User: What is the target, and where does the nanobody sit on it?
Target sequence: MALVTVDQVNLALRLELVDADERIPDIELKISQAEDAVIDYLKKPDHGWDQTTVPGRVSAAILLVIQSLLDVADTGGLLPGLGSGDPKNPVVALLYRLRDPAIA
Starting nanobody: QVQLQESGGGLVQAGGSLRLSCAASGSGFFIYEMGWYRQAPGKEREFVATILFLGRTAYADSVKGRFTISRDNAKNTVYLQMNSLKPEDTAVYYCAVFAINLDSGFSLYDYWGQGTQVTVSS

In silico complex, binder last:
């Protein structure tokens, strides 16, 4: 079910988690939120992916959404602008090849 | 494959400034982190500064307040503005980038430049 793990998030975002870190439940919630948002953007509720089959561009997009949810310094946020298809949104840039080309 | 092109090193007097640049090129990767490390003769390589894609930064204590890292995501280029340079900043500075392969599962890769010499004379 999960496409991205806490360990992957920890490493990529330099979180320096310890065993049984009290931040882990919040990170897991944000992983779930980010995965749902990205999959909804792609319109692929039946994608069939797991951690080994998920395209790298999908996992990169999920990572960026997680960083946005964790870092209050993120300007403009990535989720509110996602539906607009703004090519300057890095999630849109990563994922546009996986959407129907007729959607601008 | 990511290729790195570093520039901006050189010789400068103490109290002076330099700006390092590192441009990353290549396809098939998403570069989530870019940074700088340095190695002085006879010492181990040490962390200097890093910046994540959305702008989160970290600095070594020895450079805080004097060095500023920034990146231009459209150009995949990282910069290190080095002010108030001291002789102890003399080292080879290495650009490092950390990337995810776009076409496989989550896999973290690191790429390193060949290094640029910074020499600060007293």
């Amino acid at each position: 079910m999960a496409l991205v793990t806490v360990d992957q998030v920890n490493l990529a975002l330099r979180l320096e988690l310890v065993d049984a870190d009290e931040r882990i439940p919040d990170i897991e919630l944000k992983i779930s939120q980010a995965e749902d948002a990205v999959i909804d953007y792609l319109k692929k509720p039946d994608h069939g992916w797991d951690q080994t089959t998920v395209p790298g561009r999908v996992s990169a997009a999920i990572l960026l959404v997680i960083q946005s949810l964790l870092d209050v310094a993120d300007t403009g946020g990535l989720l509110p602008g996602l539906g607009s298809g703004d090519p300057k949104n890095p999630v849109v840039a990563l994922l546009y090849r996986l959407r129907d080309p007729a959607i601008a | 494959q990511v290729q790195l092109q570093e520039s901006g090193g050189g010789l400068v007097q103490a109290g002076g400034s330099l700006r390092l640049s590192c441009a990353a090129s290549g396809s098939g990767f998403f570069i989530y982190e870019m940074g700088w490390y340095r190695q002085a003769p006879g010492k181990e390589r040490e962390f200097v500064a890093t910046i994540l894609f959305l702008g989160r930064t970290a600095y070594a204590d020895s450079v805080k307040g004097r060095f500023t890292i920034s990146r231009d995501n459209a150009k995949n280029t990282v910069y290190l503005q080095m002010n108030s340079l001291k002789p102890e900043d003399t080292a080879v500075y290495y650009c490092a980038v950390f990337a995810i392969n776009l076409d496989s599962g989550f896999s973290l890769y690191d790429y390193w430049g060949q290094g640029t010499q910074v020499t600060v004379s007293s």

Model: It is a phage gp6-like head-tail connector protein from Hyphomicrobiales. The site is a mostly helical surface with adjoining loops, centred on target residues 8–15 and 51–68. Numbering runs sequentially along each chain, not by an antibody scheme. All structures and binding changes here are computed, and none is confirmed by measurement.

User: What do G105P and F106L together do to the binder's affinity?

Model: They are predicted to raise it, so this mutant becomes the template, the design that new swaps are made on and compared with. In CDR3, Gly105 only grazes the target, whereas Pro105 rests against its Thr52. Leu106 keeps the phenylalanine's contacts with target Gln8, Ser59 and Leu63. Proline may also stiffen the loop, but neither swap can be credited alone.

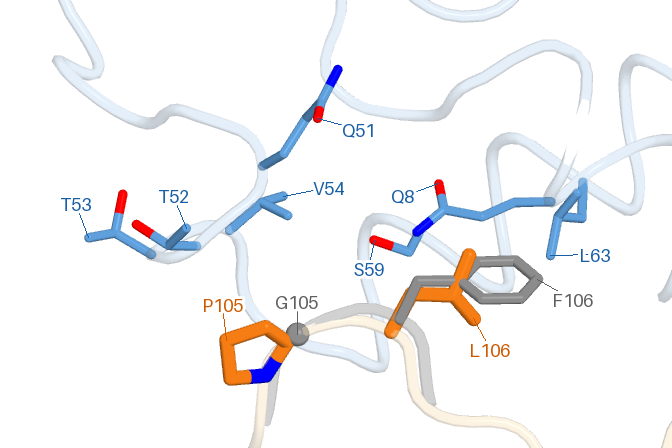
G105P and F106L near target Gln8, Thr52, Ser59 and Leu63, with old side chains gray, new ones orange and target residues blue. The close-ups each come from a single predicted structure, whose polar contacts are dashed; the discussion ignores those that don't recur across predictions.

User: Will L102R with L106I let the binder engage the target more strongly?

Model: No, far less strongly in the prediction. In the template's CDR3, Leu102 lies against target Arg57 and makes backbone hydrogen bonds with it and Gly56, while Leu106 touches target Gln8, Ser59 and Leu63. The mutant cannot be placed reliably, so its contacts are unknown. Repulsion between the arginines is plausible, but the branched isoleucine could also contribute.

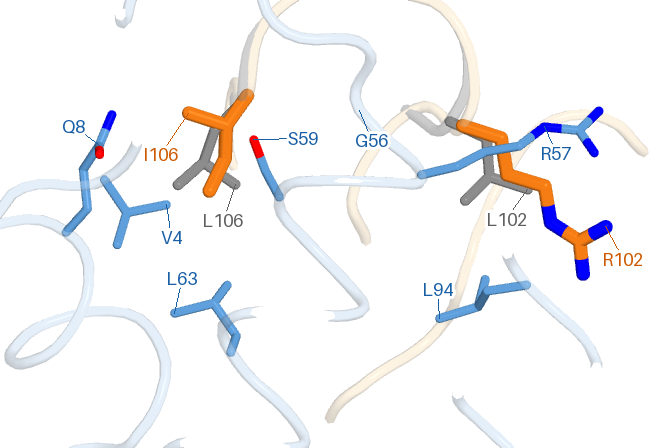
L102R and L106I with target Gln8, Gly56, Arg57, Ser59 and Leu63.

User: Is L52R an improvement or a regression?

Model: A large predicted regression. Leu52 in CDR2 nestles against target Leu13 and Gln67. Arg52 keeps the Gln67 contact, hydrogen-bonds to the Leu13 backbone and forms a salt bridge with target Asp71. Elsewhere, some packing shifts and binder Asp103 loses its salt bridge to target Arg57. The new polar bonds may not repay confining a charge where leucine fits, especially as binder Arg56 already uses the same partners.

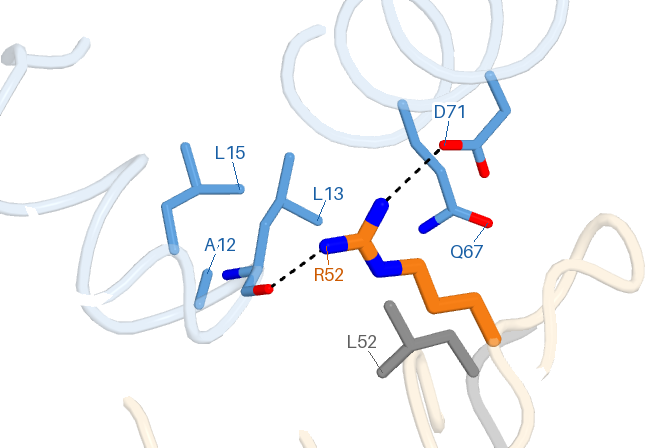
L52R with target Leu13, Gln67 and Asp71.

User: Does the P105M mutant bind more tightly than the template?

Model: No, it is expected to bind far less tightly. Pro105 sits against target Thr52, but the methionine mutant has no dependable modelled position. A long, flexible side chain may be hard to accommodate at this bend in CDR3.

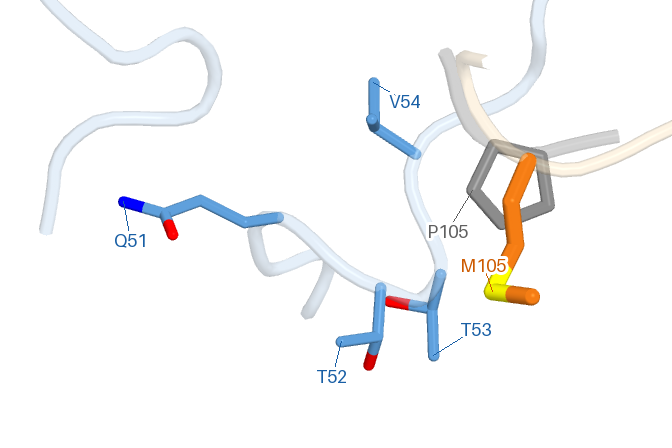
P105M beside target Gln51, Thr52, Thr53 and Val54.

User: What does L54N do to affinity?

Model: It lowers predicted affinity sharply. Leu54 in CDR2 lies against target Leu64, Gln67 and Ser68. Asparagine is similar in size but polar, so it probably suits this partly greasy surface poorly. Its own contacts are unknown because the mutant's placement is uncertain.

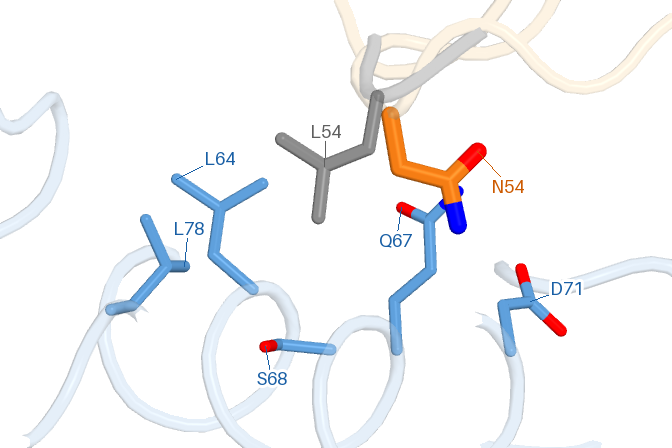
L54N laid onto the earlier design's pose, with target Leu64, Gln67, Ser68 and Leu78.

User: Will L102G let the binder engage more strongly?

Model: No, the modelled binding is much weaker, with no trustworthy arrangement of the complex. Glycine could in principle keep Leu102's backbone bonds to target Gly56 and Arg57. It has no side chain to lay against Arg57, however, and its flexibility may unsettle the loop that presents those bonds.

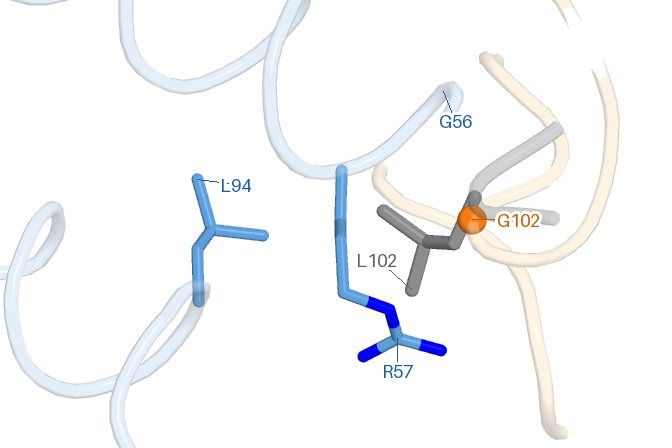
L102G with target Gly56, Arg57 and Leu94.

User: Is Y32M an improvement or a regression?

Model: A predicted improvement, and it becomes the template. Tyr32 in CDR1 touches target Ala12, while Met32 reaches target Leu64, and binder Leu108 picks up contact with Ala12. A flexible, nonpolar chain probably fits this leucine-rich surface better than a rigid, hydroxyl-bearing ring.

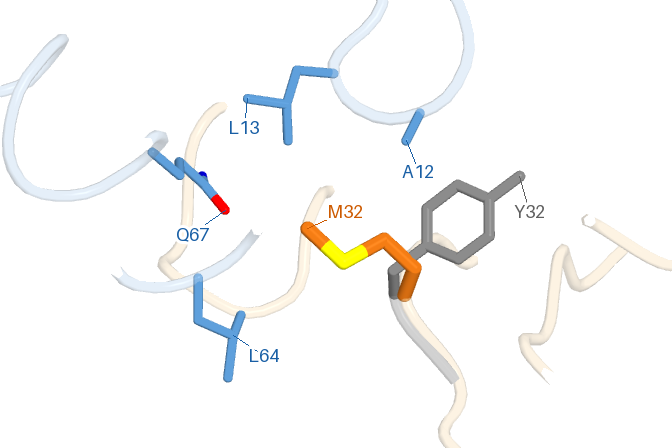
Y32M with target Ala12, Leu13, Leu64 and Gln67.

User: Does the mutant with E33V and F98D bind more tightly?

Model: Yes, the prediction is tighter binding, and both swaps join the template. The salt bridge to target Arg14 moves from Glu33 in CDR1 to Asp98 in CDR3, where phenylalanine only brushed the arginine. Val33 keeps nonpolar contact with Arg14. Binder Met32 also gains target Leu63, while binder Tyr37 loses a hydrogen bond to Arg14. The acid may be better placed at 98, though the gain belongs to the pair.

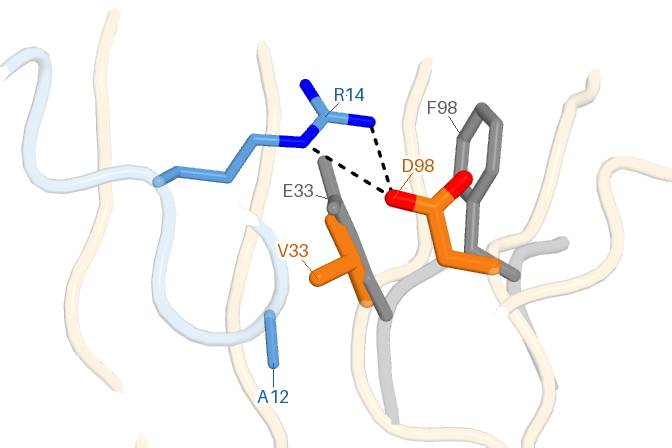
E33V and F98D with target Ala12 and Arg14.

User: What does D98Y do to affinity?

Model: It lowers the computed affinity. Tyr98 leans on target Ala12 and Arg14, and binder Met32 adds target Leu13, but Asp98's salt bridge is gone. With valine at binder position 33, neither position offers Arg14 a negative charge, and the added packing apparently cannot compensate.

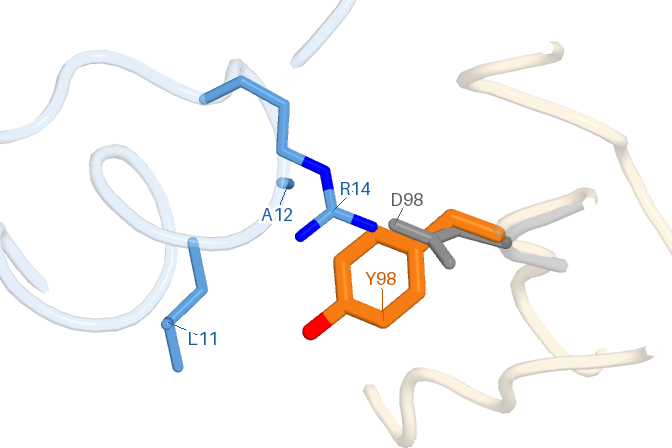
D98Y with target Leu11, Ala12 and Arg14.

User: Will S104N let the binder engage more strongly?

Model: No, about as strongly in the prediction, so the template keeps serine. Both residues hydrogen-bond backbone to backbone with target Gly56, which likely explains why this CDR3 side chain can change. Binder Leu54 loses contact with target Thr75 at no evident cost.

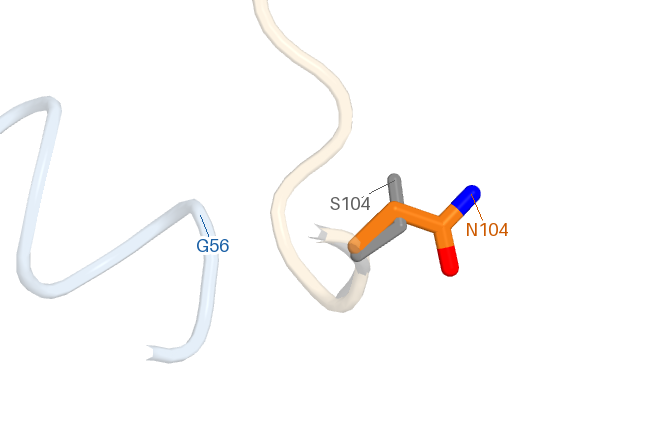
S104N beside target Gly56.

User: Is L106Q an improvement or a regression?

Model: Neither; it is predicted to perform on par, and leucine stays. Leu106 touches target Gln8, Ser59 and Leu63. Gln106 instead lies against target Val54 and Ser59, hydrogen-bonding to Ser59 and the backbones of Leu3, Gln51 and Val54. Meanwhile binder Leu102 loses its bond to target Gly56, Pro105 leaves target Thr52, and Leu54 leaves target Thr75. Gains and losses seem to cancel.

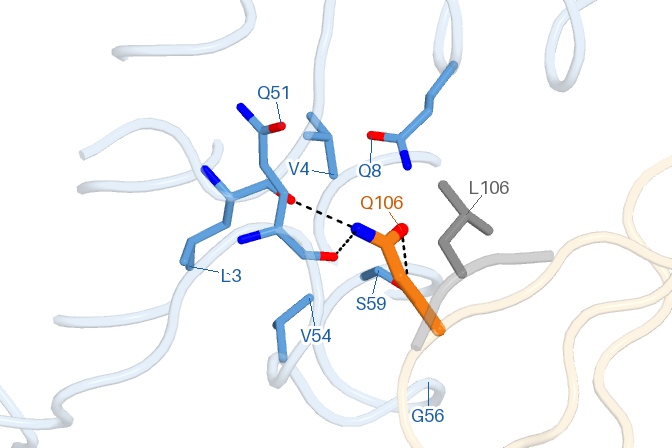
L106Q with target Leu3, Gln8, Gln51, Val54 and Ser59.

User: Does the mutant with P105D and L108V bind more tightly?

Model: No, less tightly by prediction. Asp105 only skims target Thr52, which proline rests against, and the shorter Val108 gives up leucine's hold on target Leu11 and Ala12. Binder Leu102 also loses its bond to target Gly56, though Met32 gains target Leu13. CDR3 appears less well seated, and either swap could be responsible.

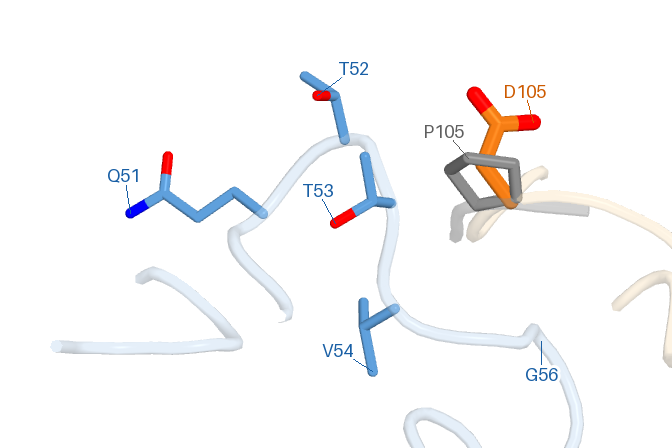
P105D with target Thr52, Val54 and Gly56.

User: What do L52S and L106F do to affinity?

Model: They are predicted to lower it. Ser52 trades leucine's packing against target Leu13 and Gln67 for a hydrogen bond to Gln67. Phe106 retains leucine's partners and adds a backbone bond to target Val54. Binder Met32 loses target Leu64, while Tyr37 regains its bond to target Arg14. Lost nonpolar contact around position 52 is a plausible cause, but the swaps are not separated.

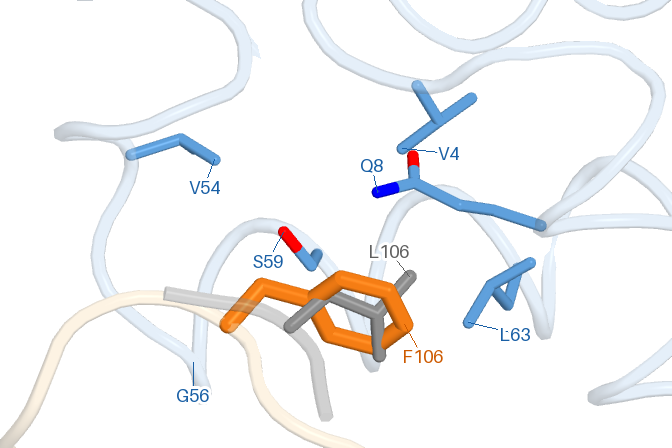
L106F with target Gln8, Val54, Ser59 and Leu63.

User: Will L52T with R56G let the binder engage more strongly?

Model: No, the expected binding is weaker. Thr52 hydrogen-bonds to target Gln67 but lacks leucine's packing. Gly56 in the binder's CDR2 gives up arginine's salt bridge to target Asp71 and its hydrogen bond to the target's Leu13 backbone. Binder Leu54 also slips from target Leu64 and Thr75, so the cost may be spread across CDR2.

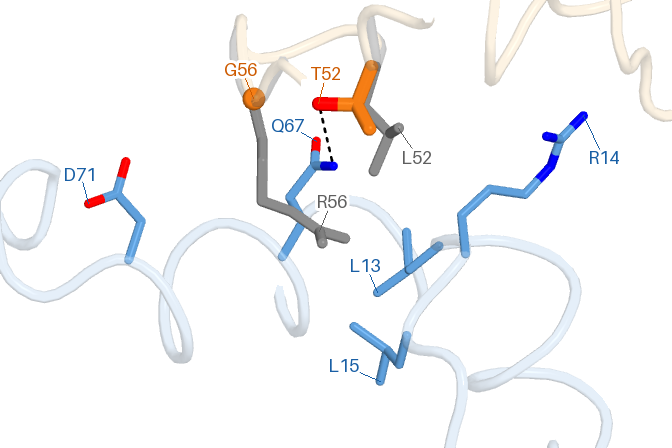
L52T and R56G with target Leu13, Gln67 and Asp71.

User: Is R56K with P105G an improvement or a regression?

Model: A predicted regression. Lys56 keeps the positive charge yet only brushes target Gln67, losing arginine's bonds to target Asp71 and Leu13. Arginine's longer reach and broad, forked tip may be needed to span both. Gly105 also gives up proline's firm contact with target Thr52, so lysine cannot take all the blame.

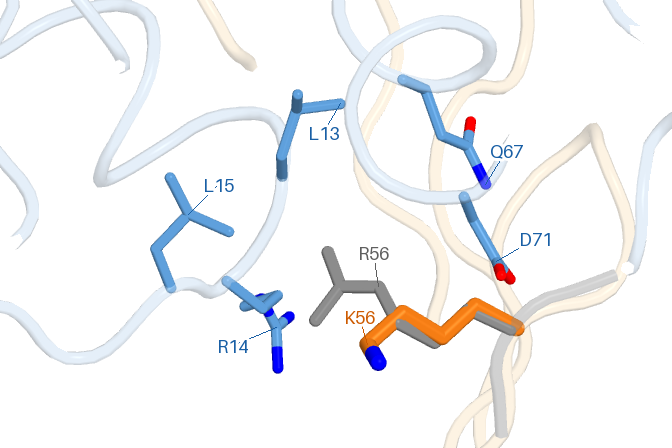
R56K with target Leu13, Gln67 and Asp71.

User: Does the mutant with L52I and I100F bind more tightly?

Model: No, its modelled binding is less tight. Ile52 keeps target Leu13 and Gln67 and adds Arg14. In CDR3, Ile100 touches target Gly56 and Ala60, whereas Phe100 turns to Ala12 and Leu63. Binder Leu106 loses Leu63, Leu54 loses target Thr75, and Pro105 gains target Thr53. The ring may crowd its neighbours, but the contacts do not settle which swap hurts.

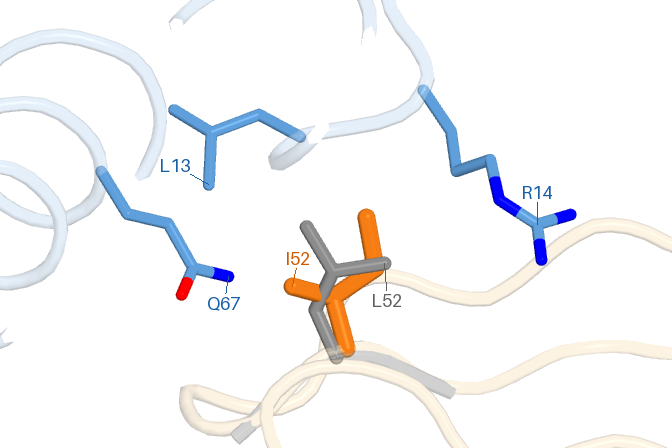
L52I with target Leu13, Arg14 and Gln67.

User: What does L54G do to affinity?

Model: It lowers the predicted affinity. In this template, Leu54 covers target Leu64, Gln67, Ser68, Thr75 and Leu78, while glycine merely skirts Gln67 and Asp74. Together with the asparagine result, this suggests the spot needs nonpolar bulk.

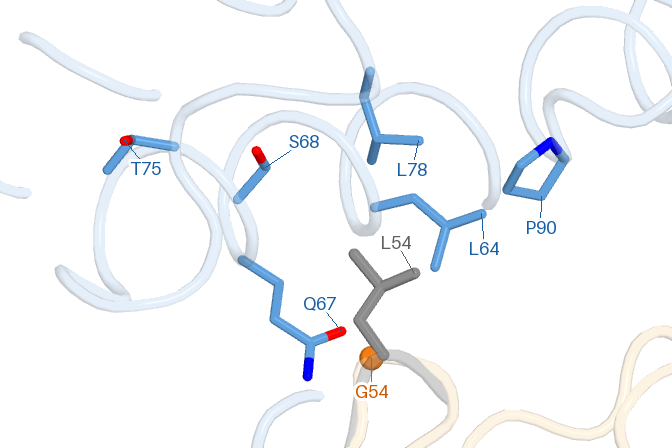
L54G with target Leu64, Gln67, Ser68, Thr75 and Leu78.

User: Which design comes out best overall?

Model: The one carrying Y32M, E33V, F98D, G105P and F106L. It is predicted to bind far better than the starting nanobody, with a confidently modelled interface.
Final sequence: QVQLQESGGGLVQAGGSLRLSCAASGSGFFIMVMGWYRQAPGKEREFVATILFLGRTAYADSVKGRFTISRDNAKNTVYLQMNSLKPEDTAVYYCAVDAINLDSPLSLYDYWGQGTQVTVSS

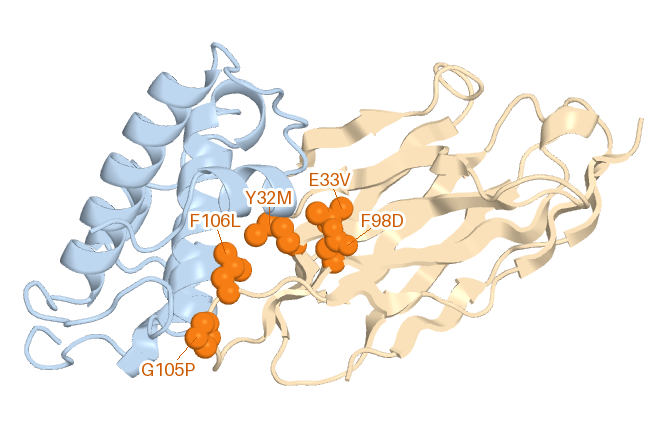
The whole final complex, with the target pale blue, the binder pale orange and the side chains that differ from the start as orange spheres.

User: What does this target want from a binder?

Model: The predictions favor a nonpolar centre flanked by matched charges. Binder Phe30, Met32, Phe53 and Leu54 gather around target Leu64, with Leu52 against target Leu13 and Gln67, Ile100 against Ala60, and Leu108 against Leu11 and Ala12. Of these, methionine at 32 and leucine at 52 and 54 have support from single swaps; the phenylalanines are untested.

For charges, they favor binder Asp98, alongside Val33, facing target Arg14, and binder Arg56 reaching target Asp71. Binder Asp103, also untested, pairs with target Arg57. In CDR3 they favor Leu102 and Pro105 around the backbone bonds to target Gly56 and Arg57, while 104 tolerates asparagine and 106 glutamine.

They disfavor arginine at binder position 52, asparagine or glycine at 54, tyrosine in place of Asp98, glycine at 102 and methionine at 105. Extra hydrogen bonds bring no predicted gain here when they displace good nonpolar packing.